# Side-chain swaps in an antibody Fv against a hemerythrin domain protein

The target is a hemerythrin domain-containing protein from a Nitrospinota bacterium.

Target sequence: MKRSQELIRFSREHHPALVLARRVKLNAPGGGVFKRLAGEFPAKWKKEIAPHFAEEERSILPRLVAAGATELAERLQRDHAELRRLSTQAMGGDAAALKEFGKLIYDHIRFEERVLFPYYEKLTGLF

Starting Fv: VH: EVQLVQSGAEVKKPGESLKISCKGSGYTFTDRPIHWVRQAPGQRLEWMGSIDPEDGEPAYNQKFKDRFVFSLDTSVSTAYLQISSLKAEDTAVYYCARDSHDLKVYWGQGTTVTVSS VL: DIQMTQSPSSVSASVGDRVTITCSASQGIAFHLNWYQQKPGKAPKLLIYHIDNLQSGVPSRFSGSGSGTDFTLTISSLQPEDFATYYCQYHKNGIATFGGGTKLEIK

Predicted structure:
């Protein structure tokens, strides 16, 4: 299924985050690759992931709330809040937090691509 | 190039029936429902209902639950509106329409139906 | 069932005028509001979707606004090609309801 015009930017931005999640999953916290990922993470969070969450909250979340999609709106907010908490810990040097961030961001993106975005596309249909 | 092309104008007598076709091209026919909209002379647009090509399920506006049947043939990417036991008040232009994921709405050119004795 | 009430039913205006058309819903409809333009003998043309988003190719003199139950289409400086009938449309879950229309005529 082709992603709607409103959502295609968000869906494209998910690819780099999924790559990050996969690399975090596949590499042991004490290993060199994982340490490089941890070093790169603050920039990726600040320049890519945090702005992505903010834009979803600005453009998608109000329509979910207005339409009474309370469970989906709450899931979006809860996942984003937890990912922000984990990102703070990961940037502080917590390797377990970065590992958990990778797990949650993967599950969150699957929720968005498989549940939230299809619902939103029906919600915003023009007939 | 997305297009919806409808069958030509019809002139009928009361009690007869007709079937309007709406052929889609330039898109995946099963992606979005086809909607039917009626406009009697000088009147507002009236949504009649829709049919979902994915499962063939029609949904009717309560006003149009009797004498109006939506159907489709996915092998030729065509939706149909059948009207039975025609009445003078069925005189109208009938449109098919669909939306798309790129936030556009496509309309057929309309089929003018005249029912007179 | 959502009822959509447009006003005025007709308006007479001159080229260059600012024209405002309103649409009221019987209950809150969130962002589920479109505006269409229809010229005689033609299919309707989508102008604005989701209250205030201009469809591509629609001139910037058209704008939409509103919230809750009350919505407005504005044409900031009327052009000769804008004389038509305008419809608001509620749309949700594959169900649509059109307003009664507003006929915009040359004065």
């Amino acid at each position: 299924m082709k992603r709607s015009q409103e959502l295609i930017r968000f869906s494209r931005e998910h690819h780099p985050a999924l790559v990050l999640a996969r690399r975090v999953k596949l590499n042991a916290p004490g290993g060199g690759v994982f340490k490089r990922l941890a070093g790169e993470f603050p920039a990726k969070w600040k320049k890519e992931i945090a702005p992505h969450f903010a834009e979803e909250e600005r453009s998608i979340l109000p329509r979910l709330v207005a339409a009474g999609a309370t469970e989906l709106a709450e899931r979006l907010q809860r996942d984003h809040a937890e990912l922000r908490r984990l990102s703070t810990q990961a940037m502080g040097g917590d390797a377990a937090a970065l590992k958990e961030f990778g797990k949650l961001i993967y599950d969150h993106i699957r929720f968005e691509e498989r549940v939230l975005f299809p619902y939103y596309e029906k919600l915003t249909g023009l007939f | 190039e997305v297009q919806l092309v409808q069958s030509g104008a019809e002139v009928k007598k009361p009690g007869e029936s007709l079937k309007i076709s709406c052929k889609g091209s330039g898109y995946t026919f099963t992606d979005r429902p086809i909607h039917w909209v009626r406009q009697a002379p000088g009147q507002r647009l009236e949504w009649m209902g829709s049919i979902d090509p994915e499962d063939g399920e029609p949904a009717y506006n309560q006003k149009f639950k009797d004498r109006f049947v939506f159907s489709l043939d996915t092998s030729v990417s065509t939706a149909y509106l059948q009207i039975s036991s025609l009445k003078a008040e069925d005189t109208a232009v009938y449109y098919c329409a669909r939306d798309s994921h790129d936030l556009k709405v496509y309309w057929g050119q309309g089929t003018t139906v005249t029912v007179s004795s | 069932d959502i009822q959509m009430t447009q006003s005025p039913s007709s308006v007479s205006a001159s080229v260059g005028d600012r024209v405002t058309i309103t649409c009221s819903a019987s209950q809150g409809i969130a962002f589920h509001l479109n505006w269409y333009q229809q010229k005689p003998g033609k299919a309707p043309k989508l102008l604005i979707y989701h209250i205030d988003n201009l469809q591509s190719g629609v001139p910037s003199r058209f704008s939409g606004s509103g919230s809750g139950t009350d919505f407005t289409l504005t044409i900031s400086s009327l052009q000769p090609e804008d004389f038509a009938t305008y419809y608001c449309q509620y749309h949700k879950n594959g169900i649509a309801t059109f307003g009664g229309g507003t006929k915009l005529e040359i004065k």

The site spans the N-terminal loop (Met1 to Glu6), helical residues around Arg63 and Leu123, and a tail of Gly125, Leu126 and Phe127. Numbering is sequential along each chain, and residues without a VH or VL label belong to the target. Nothing was assayed; all structures and binding effects are model predictions. Each step modifies the best design so far, called the parent.

## 1. VL His32 to Leu

VL His32, in CDR-L1, rests against Leu123. With Leu here, predicted affinity increases, and the swap is kept. The leucine only grazes Leu123, while VL Gln89 gains a hydrogen bond to the Leu126 backbone. The benefit may therefore be indirect.

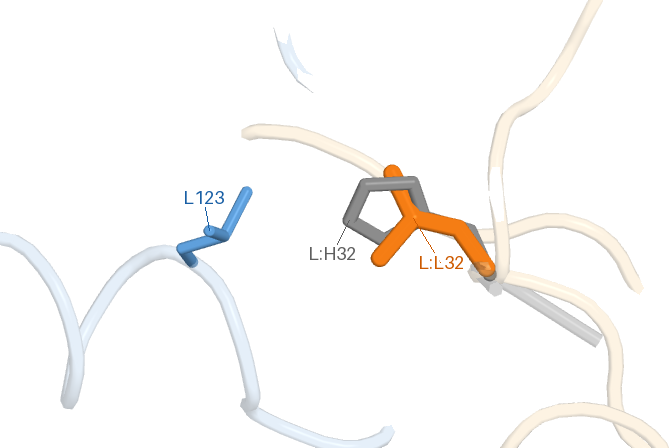
VL His32 to Leu beside Leu123, with the old side chain gray, the new one orange and target residues blue. These views use one predicted model apiece and draw its polar contacts as dashes; the text counts only contacts that most of the models share.

## 2. VL Tyr49 to Arg

Framework residue VL Tyr49 contacts Leu126. The Arg variant is predicted to bind better and becomes the parent. Arginine retains the contact, plausibly through its aliphatic stem. VH His101 now reaches Lys2 and Arg3, while VH Asp99 loses its Phe127 backbone bond and VH Leu103 leaves Leu126. This exchange does not clearly explain the gain.

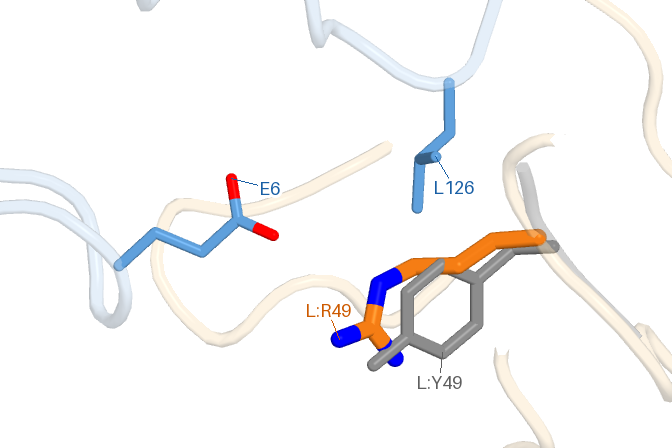
VL Tyr49 to Arg, with Glu6 and Leu126.

## 3. VL Lys92 to Gly

VL Lys92, in CDR-L3, has no persistent target contact. The computed outcome is negative for binding, so the parent stands. Glycine makes no contact either. VL His50 gains a hydrogen bond to Arg63, but VL Leu32 leaves Leu123 and VL Gln89 loses its Leu126 bond. Glycine's flexibility may unsettle the loop.

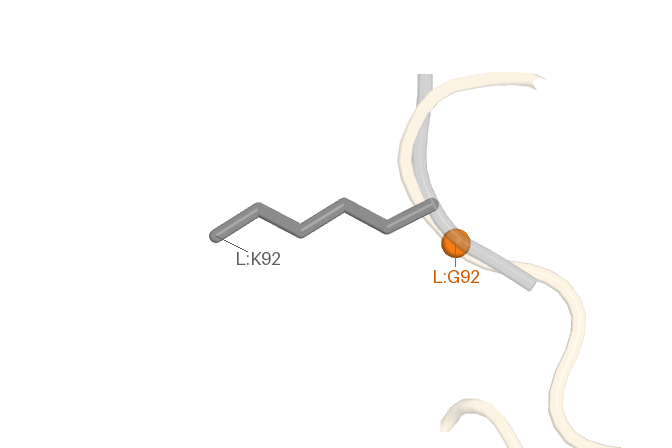
VL Lys92 to Gly, with no target residue near enough to draw.

## 4. VH Asp99 to Gly and VH His101 to Asn

In CDR-H3, VH Asp99 contacts Leu126 and hydrogen-bonds to its backbone. VH His101 lies along Lys2, Arg3 and Ser4 and pairs backbone to backbone with Gln5. Predicted affinity goes up, and both swaps are carried forward.

VH Asn101 keeps that pairing and adds a hydrogen bond to the Lys2 backbone, while VH Gly99 just brushes Leu126. VL Asn34 and VL Gln89 release the Leu126 backbone, and VL Tyr36 and VL Gln89 now bond to that of Phe127. Removing the aspartate may let the tail reseat, though neither swap is tested alone.

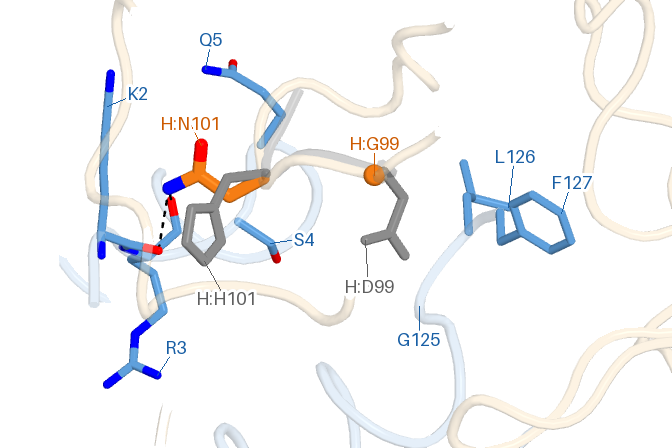
VH Asp99 to Gly and VH His101 to Asn, with Lys2 to Gln5 and Gly125 to Phe127.

## 5. VH Ile34 to Leu and VL Lys92 to Gly

VH Ile34, in CDR-H1, has no lasting target contact, and VL Lys92 now skims Leu123. Modelled affinity decreases, and neither swap is kept. Contacts at both positions are unchanged, but VL Gln89 no longer nestles against Phe127 and VL Asn93 leaves Lys122. A looser CDR-L3 would fit step 3, although VH Leu34 may contribute.

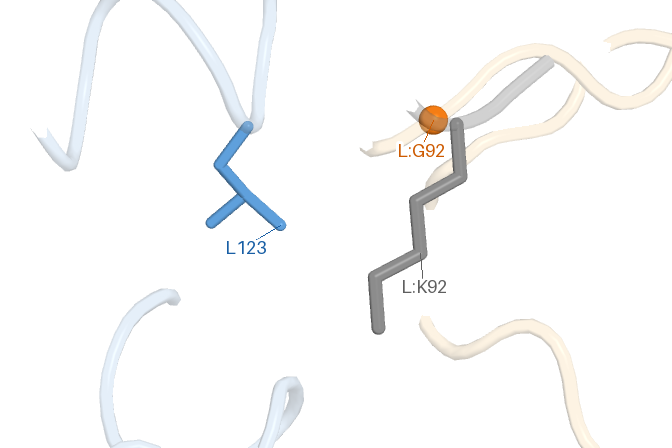
VL Lys92 to Gly, with Leu123.

## 6. VH Leu103 to Val and VL Phe31 to Tyr

VH Leu103 touches Gln5 and Glu6, while VL Phe31 lies against Arg63, Leu123 and Thr124. This variant is predicted to bind far worse and is dropped.

VH Val103 loses Gln5 and Glu6 and only grazes Leu126. VL Tyr31 bonds to the Arg63 backbone and reaches Ala66, but leaves Leu123. VH Asn101 loses its Gln5 pairing, while VH Ser100 and VH Asp102 form new bonds to the target backbone. Either swap could be responsible.

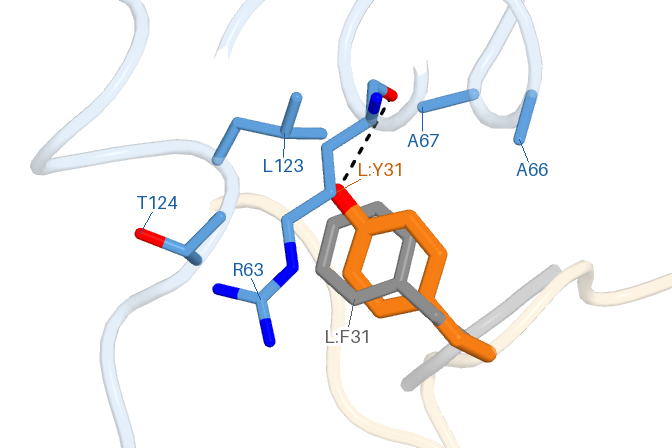
VL Phe31 to Tyr, with Arg63, Ala66, Ala67, Leu123 and Thr124.

## 7. VL His91 to Lys

VL His91, in CDR-L3, contacts Gly125, Leu126 and Phe127 and hydrogen-bonds to the Gly125 backbone. The computed effect on binding is strongly negative, so histidine stays. Lysine bonds to the backbones of Lys122, Gly125 and Phe127, but loses Leu126. VL Tyr36 and VL Gln89 also lose their Phe127 bonds. The flexible, charged side chain probably seats the tail less well than the ring.

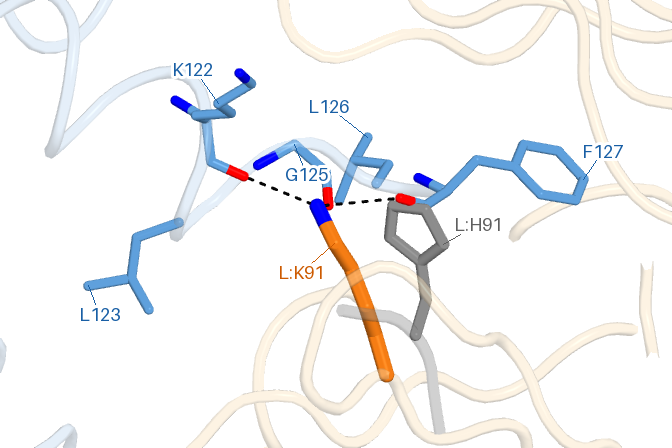
VL His91 to Lys, with Lys122, Leu123 and Gly125 to Phe127.

## 8. VL His91 to Lys and VL Asn93 to Lys

VL His91 lines the tail, and VL Asn93 touches Lys122. Predicted affinity falls sharply, and the parent is retained. VL Lys93 holds no contact, perhaps repelled by Lys122, and the Phe127 bonds from VL Tyr36 and VL Gln89 again disappear. VL Lys91 alone produces a large drop, so the effect of VL Lys93 is unresolved.

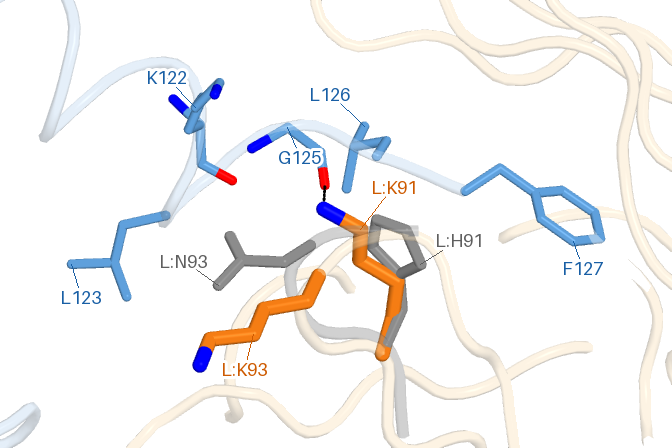
VL His91 to Lys and VL Asn93 to Lys, with Lys122, Leu123 and Gly125 to Phe127.

## 9. VL Lys92 to Gly

This swap is now made alone in the step 4 parent, where VL Lys92 lightly touches Leu123. Expected affinity decreases, so lysine stays. The Leu123 contact goes, along with the VL His50 bond to the Thr124 backbone and the close fit of VL Gln89 to Phe127 and VL Asn93 to Lys122. These scattered losses suggest that the position supports loop shape.

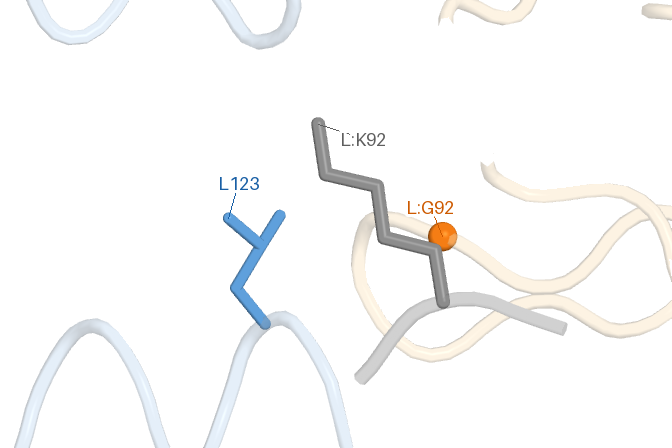
VL Lys92 to Gly, with Leu123.

## 10. VH Asn101 to Tyr

VH Asn101 contacts Lys2 and Ser4, bonds to the Lys2 backbone and pairs with Gln5. The Tyr variant is predicted to bind about as well, and the parent is unchanged. Tyrosine loses the Lys2 bond but preserves the rest. That bond appears dispensable, or the larger ring makes up for it.

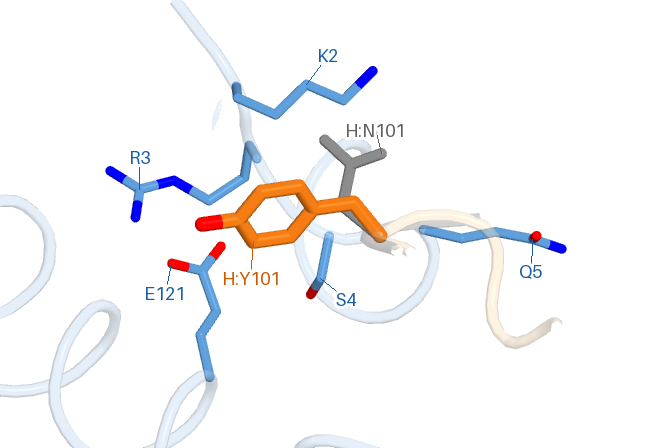
VH Asn101 to Tyr, with Lys2 to Gln5 and Glu121.

## 11. VH His35 to Val

VH His35, in CDR-H1, borders Phe127. The computed outcome is unfavorable for binding, and the swap is discarded. Valine still touches Phe127 and no contact is lost elsewhere, leaving the cause unclear. The smaller side chain may fill the pocket less snugly.

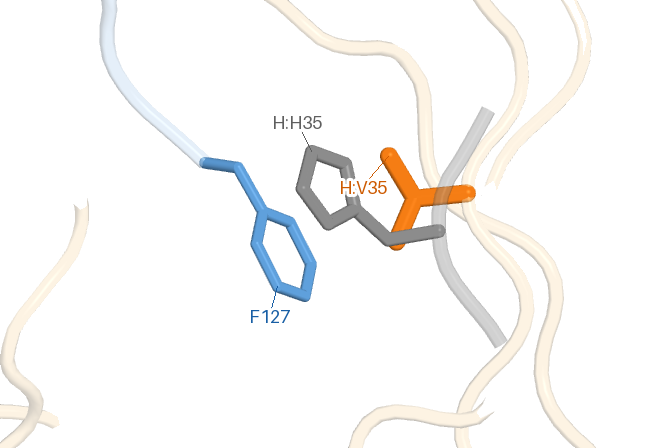
VH His35 to Val, with Phe127.

## 12. VL Gln89 to Val

VL Gln89, in CDR-L3, sits against Phe127 and hydrogen-bonds to its backbone. Predicted affinity drops steeply, so glutamine stays. Valine hardly reaches Phe127 and cannot supply that bond. VL Asn34 forms one instead, apparently without compensating. The position seems to need both length and polarity.

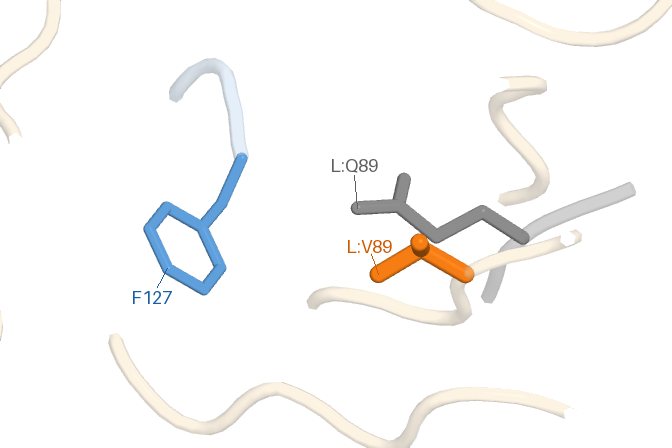
VL Gln89 to Val, with Phe127.

## 13. VL Phe31 to Asp

VL Phe31, in CDR-L1, bridges Arg63, Leu123 and Thr124. Modelled affinity decreases greatly, and the swap is rejected. Aspartate forms a salt bridge with Arg63 but leaves Leu123 and Thr124. Despite new contacts from VL Leu32 and VL Lys92, VL Tyr36 loses Phe127 and VL His50 loses Leu126. As with tyrosine in step 6, losing nonpolar contact with Leu123 may outweigh the polar gain.

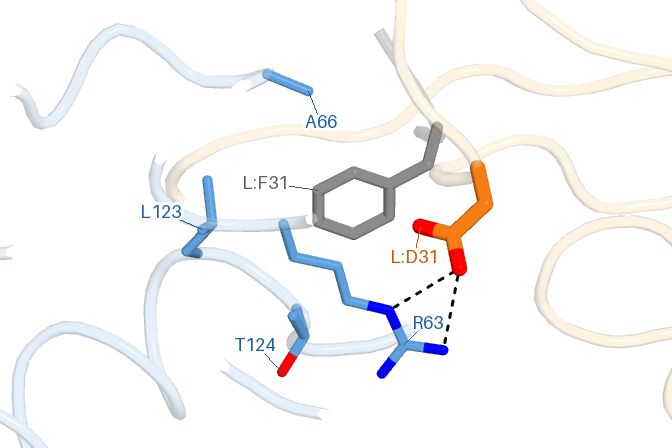
VL Phe31 to Asp, with Arg63, Ala66, Leu123 and Thr124.

## 14. VH Pro58 to Thr and VL His91 to Lys

VH Pro58, in CDR-H2, has no stable target contact, whereas VL His91 flanks the tail. The variant is predicted to bind much worse and is not kept. VH Thr58 adds no contact. VL Lys91 bonds to the Lys122 and Gly125 backbones, but VL Tyr36 loses Phe127 and VL His50 loses Leu126. Given step 7, the lysine probably suffices to explain the drop.

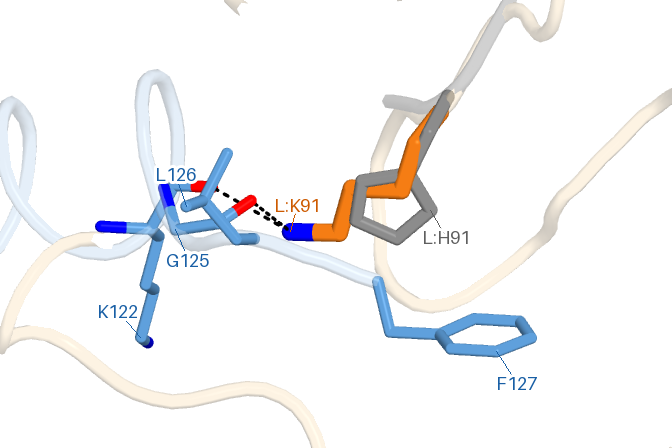
VL His91 to Lys, with Lys122 and Gly125 to Phe127.

## The resulting design

The best design comes from step 4 and carries VL Leu32, VL Arg49, VH Gly99 and VH Asn101. It is predicted to bind far better than the start, with a confidently modelled interface.

Final Fv: VH: EVQLVQSGAEVKKPGESLKISCKGSGYTFTDRPIHWVRQAPGQRLEWMGSIDPEDGEPAYNQKFKDRFVFSLDTSVSTAYLQISSLKAEDTAVYYCARGSNDLKVYWGQGTTVTVSS VL: DIQMTQSPSSVSASVGDRVTITCSASQGIAFLLNWYQQKPGKAPKLLIRHIDNLQSGVPSRFSGSGSGTDFTLTISSLQPEDFATYYCQYHKNGIATFGGGTKLEIK

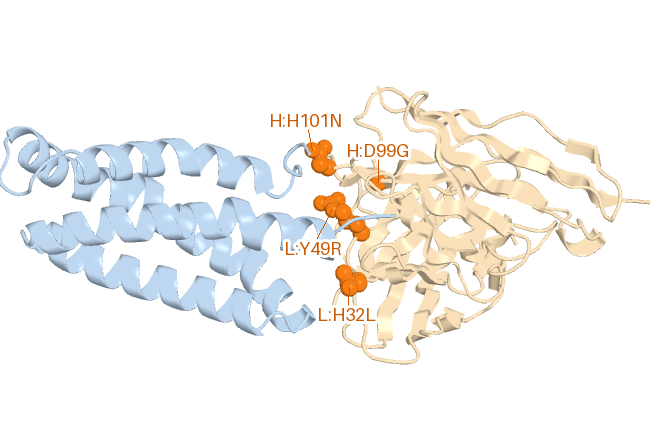
The final complex, with the target pale blue, the binder pale orange and side chains that differ from the start as orange spheres.

## What the target wants

The predictions favor enclosing Phe127 between the chains, in a largely aromatic and aliphatic pocket that includes VH Val37, VH Trp47, VH Trp107 and VL Phe98, with histidine preferred over valine at VH 35. The tail's backbone suits neutral polar partners: VL Tyr36, VL Gln89 and VL His91. Near Leu126, arginine is favored over tyrosine at VL 49.

Beside Leu123, the models prefer nonpolar VL Phe31 and VL Leu32. Along the N-terminal loop, VH 101 pairs through its backbone and accepts Asn or Tyr in designs carrying VH Gly99.

The predictions argue against Lys at VL 91, Val at VL 89, Gly at VL 92, and trading the VL Phe31 ring for a salt bridge.